Side-chain substitutions in a minibinder against a DUF4325 protein

The target is a DUF4325 domain-containing protein from Pseudomonadota, and the sequence used may be a single domain of it.

Target sequence: MKTKVFSPEGTDLASRRTAAQLRNQVTTVLQSGEKVAFDLSNVVSISESYADELFGVLALEHGITEFVESISIRSASPVVLRRIAESIKERLDHEKLQETIQTLVTAKHVQQSQALRNALK

The site is mostly helical. It includes a hydrophobic patch around the target's Phe67, Leu81 and Ile88, charged neighbours Arg82 and Lys89, a helical face from His94 to Gln112, and a strand and loop from Ser72 to Ala76. All structures and binding outcomes here are computed predictions, not assay results.

The starting binder has 74 residues: NSEEEEERMFLDELIEEIKESGSDNENVFKYFLYLMAAVEKGGPEAREYLAEKYGDNEFVKEILEMYEDDEEEE

Backbone model:
């Protein structure tokens, strides 16, 4: 499985139109069965509108479980991560977040059990 | 109760994963989202636990900031 890396232009990500254009490219890559990574090492700030249009919409369309399995964010500061997480939270309602966490907890538990079994051989 | 203990163990585990991800940060955002979702489920009790035990952690500070409710009227 290949991972396509996107490095958004600029240190301050603010344009909703630019975010939507990037989201379209990301969607095409995901539909082909590939994974996506965002390299945010050059990013100092991200606006609410940019984060919403790119990450909020992707999270809503895919659900948070598929989102975290198919998309990674690299080298983002804690503040930038918070802004992205806020956009996702705003798009998902409380019940969807709770259902998502139960799914993630169950999946993480299965992964830990498999790793333990492999380690014990 | 045992359900609350399991939630605390899960929170501890997530924070340890965030700490161990390092500067490469390939999985840090995933664990950050898991932490956000776990805090959403655990409510005020989860937030109090994180503030007491991990309040100096920068990622925990950002999570608590998300739930500091903009409608606080002081």
């Amino acid at each position: 499985m290949k991972t396509k890396v996107f490095s958004p232009e600029g240190t301050d990500l603010a344009s909703r139109r630019t975010a939507a254009q990037l989201r379209n490219q990301v969607t095409t890559v995901l539909q082909s069965g590939e994974k996506v990574a965002f390299d945010l090492s050059n990013v100092v700030s991200i606006s609410e509108s940019y984060a919403d249009e790119l990450f909020g919409v992707l999270a809503l369309e895919h659900g948070i479980t598929e989102f975290v399995e198919s998309i990674s964010i690299r080298s983002a500061s804690p503040v930038v991560l918070r802004r992205i997480a806020e956009s996702i939270k705003e798009r998902l309602d409380h019940e969807k977040l709770q259902e998502t966490i139960q799914t993630l907890v169950t999946a993480k538990h299965v992964q830990q059990s498999q790793a333990l079994r492999n380690a014990l051989k | 109760n045992s359900e609350e203990e399991e939630e605390r163990m899960f929170l501890d585990e997530l924070i340890e994963e965030i700490k161990e991800s390092g500067s490469d940060n390939e999985n840090v955002f995933k664990y950050f989202l898991y932490l956000m979702a776990a805090v959403e489920k655990g409510g005020p009790e989860a937030r109090e636990y994180l503030a007491e035990k991990y309040g100096d952690n920068e990622f925990v500070k950002e999570i608590l900031e998300m739930y500091e409710d903009d409608e606080e009227e002081e």

Each candidate is built on the best design so far and compared with it. Substitutions are always in the binder.

In the Lys30→Ala, Phe32→Gly, Met36→Ile variant, the predicted bond with the target is far weaker than in the starting design. These helix 2 residues originally cover the target's Val68, Leu81, Arg82, Ala85 and Lys89. The candidate has no reliable pose, so its contacts cannot be read. Glycine removes an aromatic ring and tends to destabilize helices, a plausible but unisolated cause.

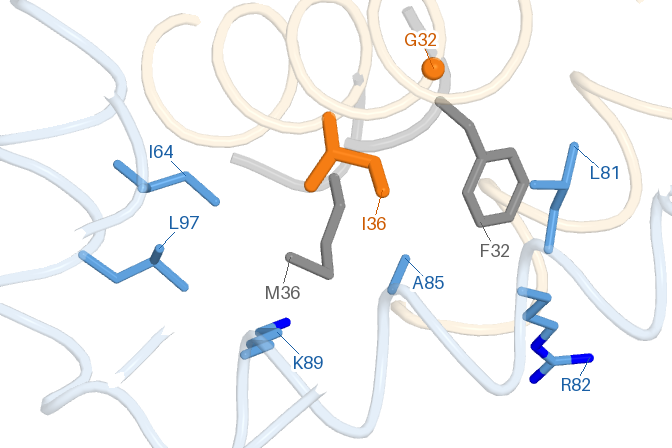
Met36→Ile and Phe32→Gly near the target's Leu81, Arg82, Ala85 and Lys89, with old side chains gray, new ones orange and target residues blue. Throughout, dashed lines are the polar contacts of just the one model drawn; some don't hold up in repeat predictions, and the text doesn't count them.

For Glu17→Met with Glu62→Phe, the model expects binding to fall sharply. Position 17 makes no lasting contact either way. In helix 4, Glu62 lies against the target's Pro78 and Val79 and forms a salt bridge with Arg82, whereas phenylalanine reaches only Pro78. The binder's Phe32 also loses Leu81 and Arg82, suggesting that the ring disturbs nearby packing.

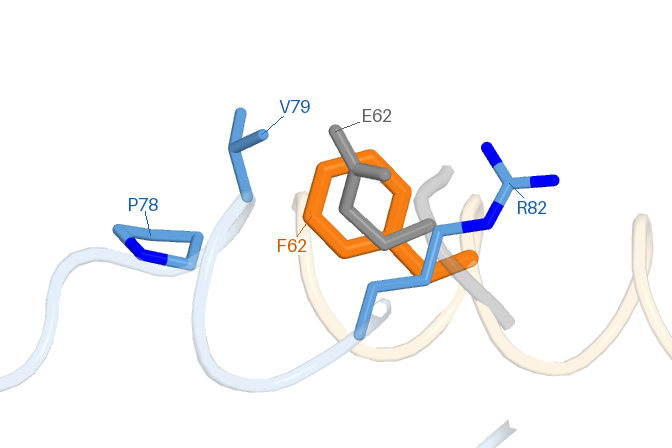
Glu62→Phe beside the target's Pro78, Val79 and Arg82.

Next come Leu33→Ala, Tyr34→Phe and Lys41→Ile. Predicted call: greatly reduces binding. Leu33 fills space among the target's Phe67, Val68, Ala85 and Ile88, while alanine only grazes Ile64 and Val68. Phe34 keeps the tyrosine's partners, and Ile41 trades the target's Ile101 for His94, Leu97 and Gln98. Lost hydrophobic bulk at 33 is the likeliest explanation.

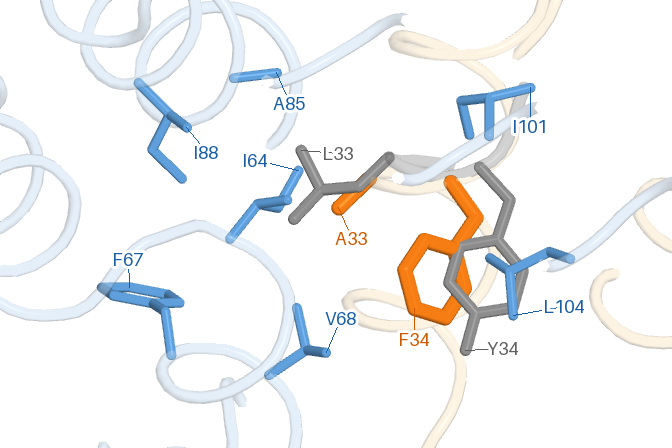
Tyr34→Phe and Leu33→Ala near the target's Phe67, Val68, Ile88 and Leu104.

In the Phe10→Ile, Tyr34→Met, Ala38→Val variant, the modelled bond is far stronger, and all three substitutions carry forward. Ile10, in helix 1, keeps the target's Val105 and exchanges Ile101 and Lys108 for His109. Met34 keeps Leu104 but moves from Val68 to Val105, and Val38 moves from Ile101 to Val105. The binder's Glu6 and Glu13 gain hydrogen bonds to His109. Aliphatic side chains seem to fit around Val105 better than the rings, though the credit cannot be divided.

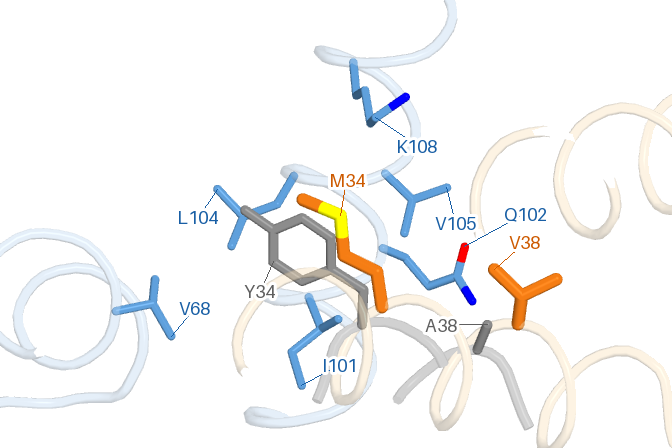
Tyr34→Met and Ala38→Val near the target's Ile101, Leu104 and Val105.

For Glu4→Arg with Phe59→Tyr, the model expects binding to rise, and both are kept. Position 4 stays off the target, and Tyr59 rests on the target's Pro78 and Leu81 as phenylalanine does. The contacts do not explain the gain.

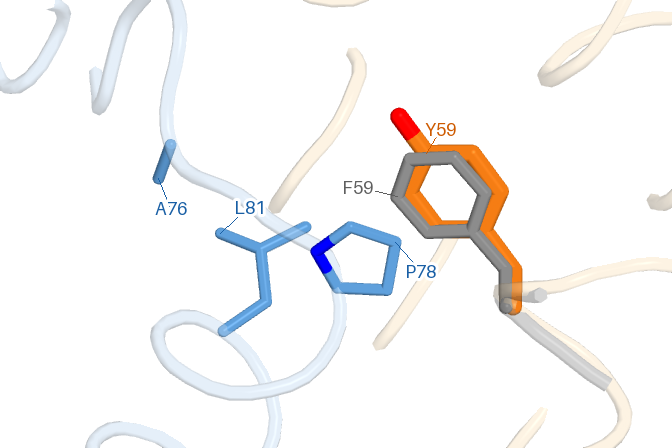
Phe59→Tyr beside the target's Ala76, Pro78 and Leu81.

The following candidate has Glu17→Asp and Glu62→Asn. Predicted call: leaves binding about the same, so neither is kept. Asp17 retains the salt bridge that Glu17 now makes with the target's Lys108, but not its packing. Asn62 still covers Pro78, Val79 and Arg82, hydrogen bonding to the arginine while the binder's Glu65 takes over the salt bridge. A charge at 62 therefore seems dispensable.

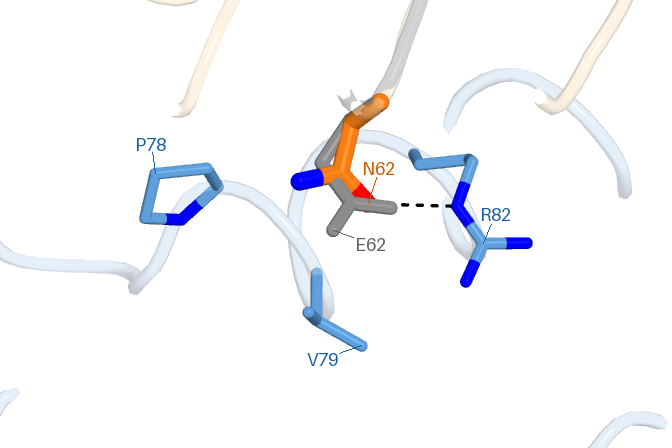
Glu62→Asn beside the target's Pro78, Val79 and Arg82.

In the Glu6→Asp, Phe29→Val, Ala37→Gln variant, the predicted bond is far weaker than in the best design so far. Phe29, in helix 2, spans the target's Phe67, Ile73, Leu81, Ile84, Ala85 and Ile88, while valine reaches only Ile73 and Leu81. Asp6 loses the hydrogen bond to His109, and Gln37 keeps much the same partners as alanine. An underfilled hydrophobic patch probably accounts for much of the loss.

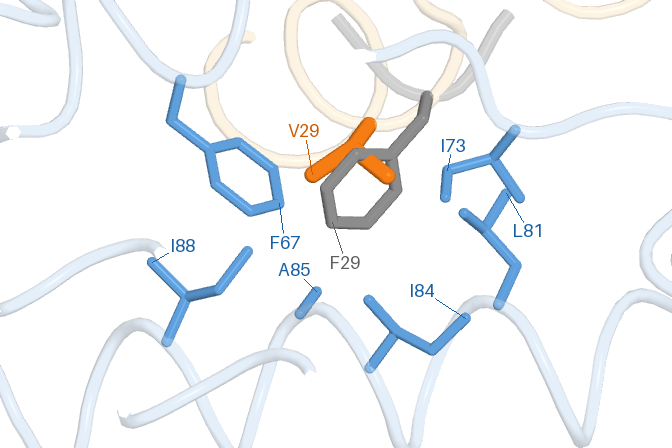
Phe29→Val among the target's Phe67, Ile73, Leu81, Ile84 and Ile88.

For Glu13→Gln, Ala37→Leu and Glu62→Phe, the model expects binding to drop steeply. Gln13 lets go of the target's His109 and Gln112, and Phe62 loses Val79 and the Arg82 salt bridge. Leu37 adds packing on Ile64, Leu92 and Leu97 but gives up alanine's backbone hydrogen bonds to Gln98 and Gln102. The pose shifts, perhaps because the larger side chains displace the binder.

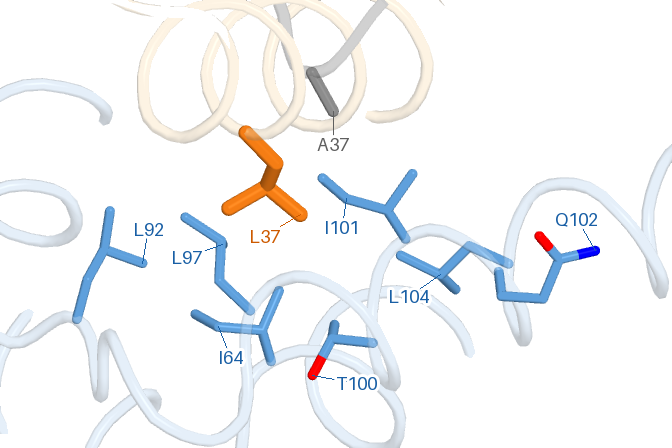
Ala37→Leu near the target's Ile64, Leu92, Leu97 and Ile101.

Another candidate combines Asn25→Gly, Glu68→Ala and Glu73→Ala. Predicted call: enhances binding, and all three carry forward. Loop position 25 only brushes the target's Ile73 before and after, and the two helix 4 positions have no stable contact. Loop freedom or reduced negative charge might help, but the contacts offer no explanation.

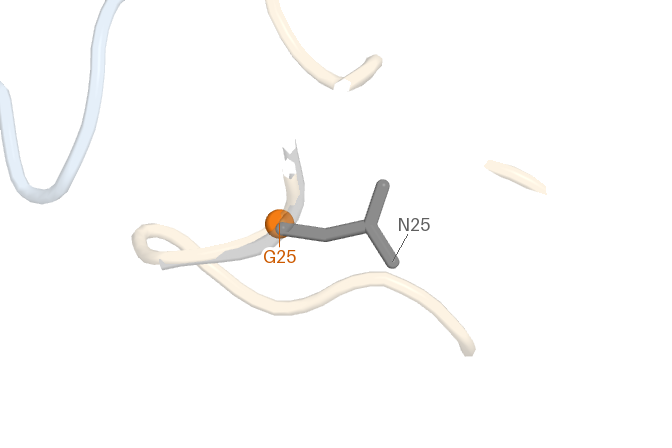
Asn25→Gly, with no target residue close enough to be drawn.

In the Asn27→Asp, Asp69→Glu variant, the computed bond is weaker than in the best design so far. Loop residue Asn27 has no lasting contact, whereas aspartate meets the target's Ser72 and hydrogen bonds to the Ile73 backbone. Position 69 stays clear of the target. The backbone hydrogen bond to the target's Ser75 passes from the binder's Ser23 to Gly25, so the new contacts may come at the cost of rearranging the loop.

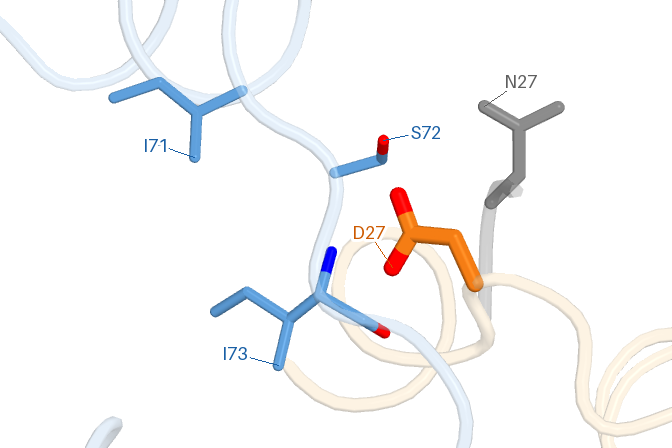
Asn27→Asp beside the target's Ile71, Ser72 and Ile73.

For Glu13→Asp, Asn27→Asp and Glu62→Thr, the model expects binding to fall. The shorter Asp13 leaves the target's His109 for a salt bridge with Lys108 and a hydrogen bond to Gln112. Asp27 again meets Ser72 and Ile73. Thr62 keeps Pro78 and Arg82 but loses Val79 and the salt bridge. Any of these could contribute.

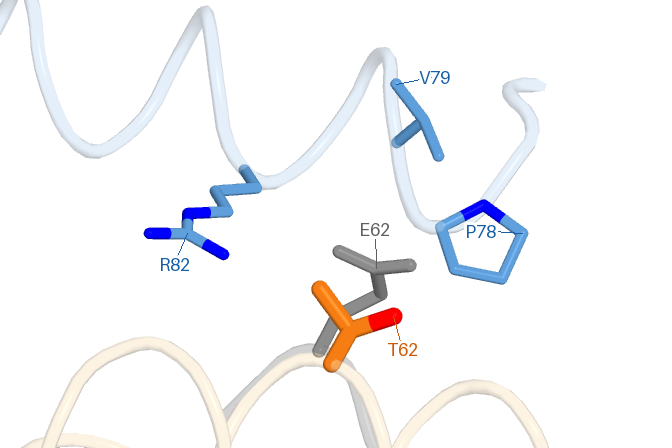
Glu62→Thr beside the target's Pro78, Val79 and Arg82.

Then come Ile10→Leu and Phe32→His. Predicted call: greatly reduces binding. Leu10 keeps the target's Val105 but loses His109, as does the binder's Glu13. His32 retains Leu81 but not Arg82 or Ala85. A smaller, more polar ring probably covers this surface poorly, although the altered branching at 10 may matter too.

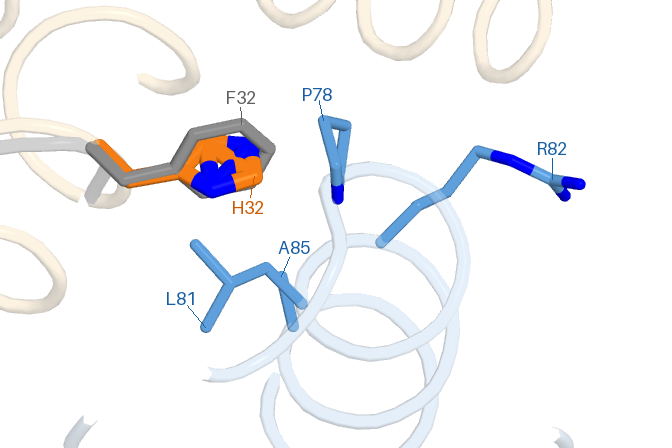
Phe32→His near the target's Pro78, Leu81, Arg82 and Ala85.

In the Val28→Ala, Lys30→Pro, Glu62→Thr variant, the predicted bond is weaker. Position 28 is marginal to the interface with either residue. Pro30 loses the lysine's contact with the target's Val68 and may strain helix 2, while Thr62 again gives up Val79 and the Arg82 salt bridge.

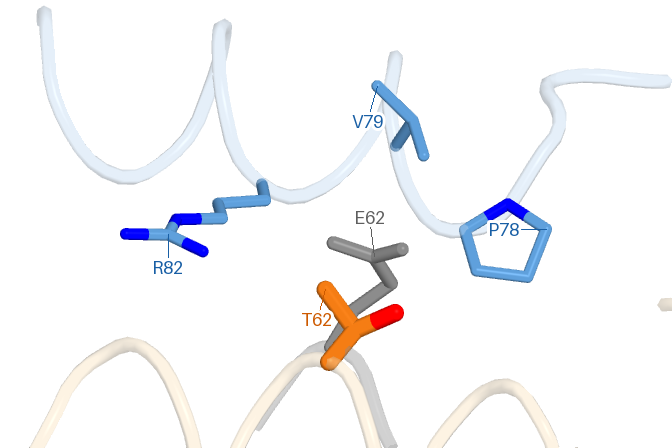
Glu62→Thr with the target's Pro78, Val79 and Arg82.

For Asn27→Asp with Asp70→His, the model expects binding to decline. Asp27 picks up the target's Ser72 and Ile73, and position 70 remains out of contact. No contact is lost, so the decline is unexplained. Moving a charge against the target may cost more in shed water than the hydrogen bond returns.

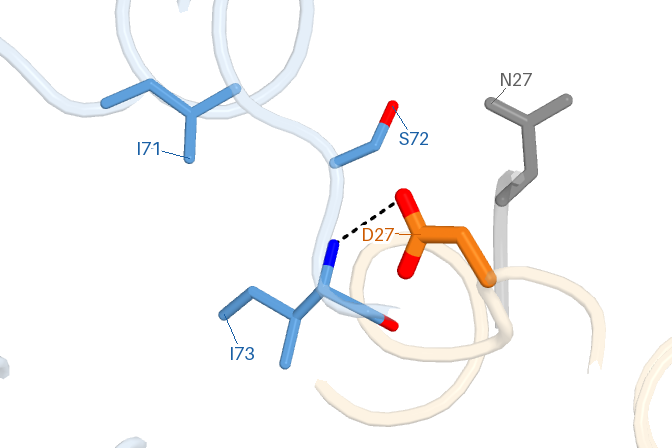
Asn27→Asp near the target's Ile71, Ser72 and Ile73, with the old binder laid onto the new pose.

A further candidate pairs Asn27→Asp with Glu62→Thr. Predicted call: reduces binding. Here Asp27 makes no lasting contact, so shedding water at the target cannot be its whole story. Thr62 loses the target's Val79 and the Arg82 salt bridge, and the binder's Met36 and Glu40 lose Lys89. Both substitutions recur in candidates predicted to be weaker, but neither is tested alone.

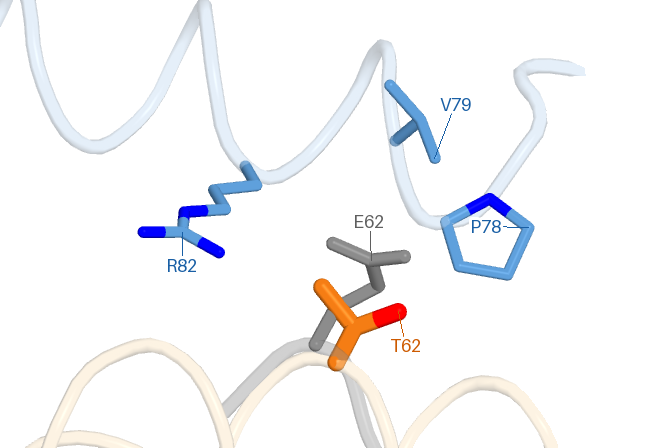
Glu62→Thr next to the target's Pro78, Val79 and Arg82.

In the Ile10→Asn, Asp24→Ser, Met34→Phe variant, the modelled bond is far weaker. Asn10 loses the target's Val105 and scarcely reaches His109, and loop position 24 remains peripheral. Phe34 adds Val68 and Lys108 to methionine's partners, yet the binder's Glu6, Glu13 and Glu17 all lose contacts. A polar residue at 10, a rigid ring at 34, or both may unseat helix 1.

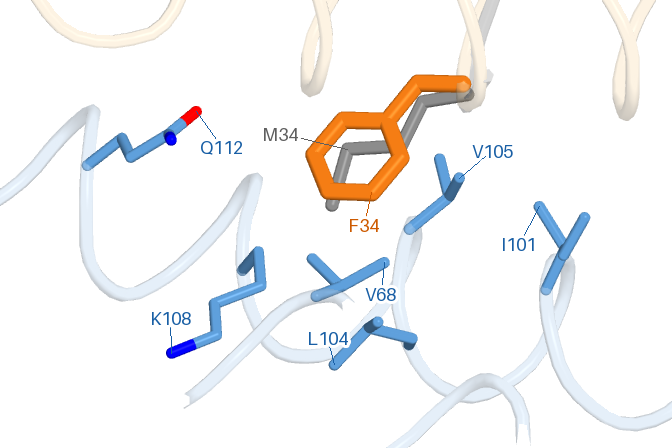
Met34→Phe near the target's Val68, Leu104, Val105 and Lys108.

The best design overall carries Glu4→Arg, Phe10→Ile, Asn25→Gly, Tyr34→Met, Ala38→Val, Phe59→Tyr, Glu68→Ala and Glu73→Ala. It is predicted to bind far better than the start, with a confidently modelled interface.

Final sequence: NSEREEERMILDELIEEIKESGSDGENVFKYFLMLMAVVEKGGPEAREYLAEKYGDNEYVKEILEMYADDEEAE

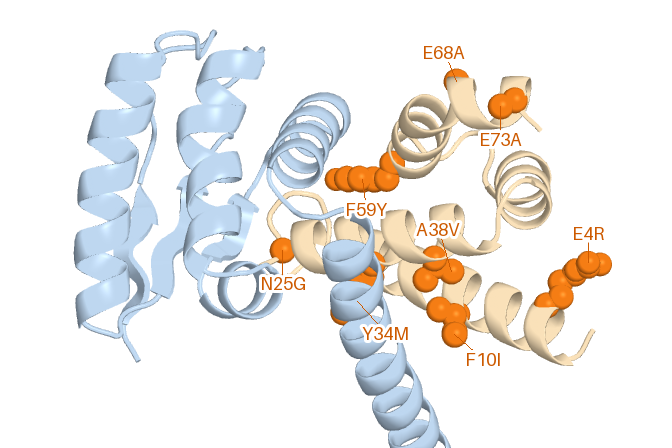
The final complex, with the target pale blue, the binder pale orange and side chains that differ from the start as orange spheres.

The predictions favor a binder with large hydrophobic side chains on helix 2: Phe29 in the target's Phe67, Leu81 and Ile88 patch, with Phe32 and Leu33 around Ala85. Around the target's Val105, they favor the aliphatic set of Ile10, Met34 and Val38, with small Ala37 against Ile101. At the edges, they favor Glu6 and Glu13 reaching the target's His109, Tyr59 on Pro78 and Leu81, and a polar residue at 62, glutamate or asparagine, that covers Val79 as well as Arg82.

Most evidence comes from combined substitutions, so the cautions are inferences. The predictions disfavor shrinking 29, 32 or 33, enlarging 37, and placing asparagine or leucine at 10, aspartate at 27, proline at 30, phenylalanine at 34, or phenylalanine or threonine at 62.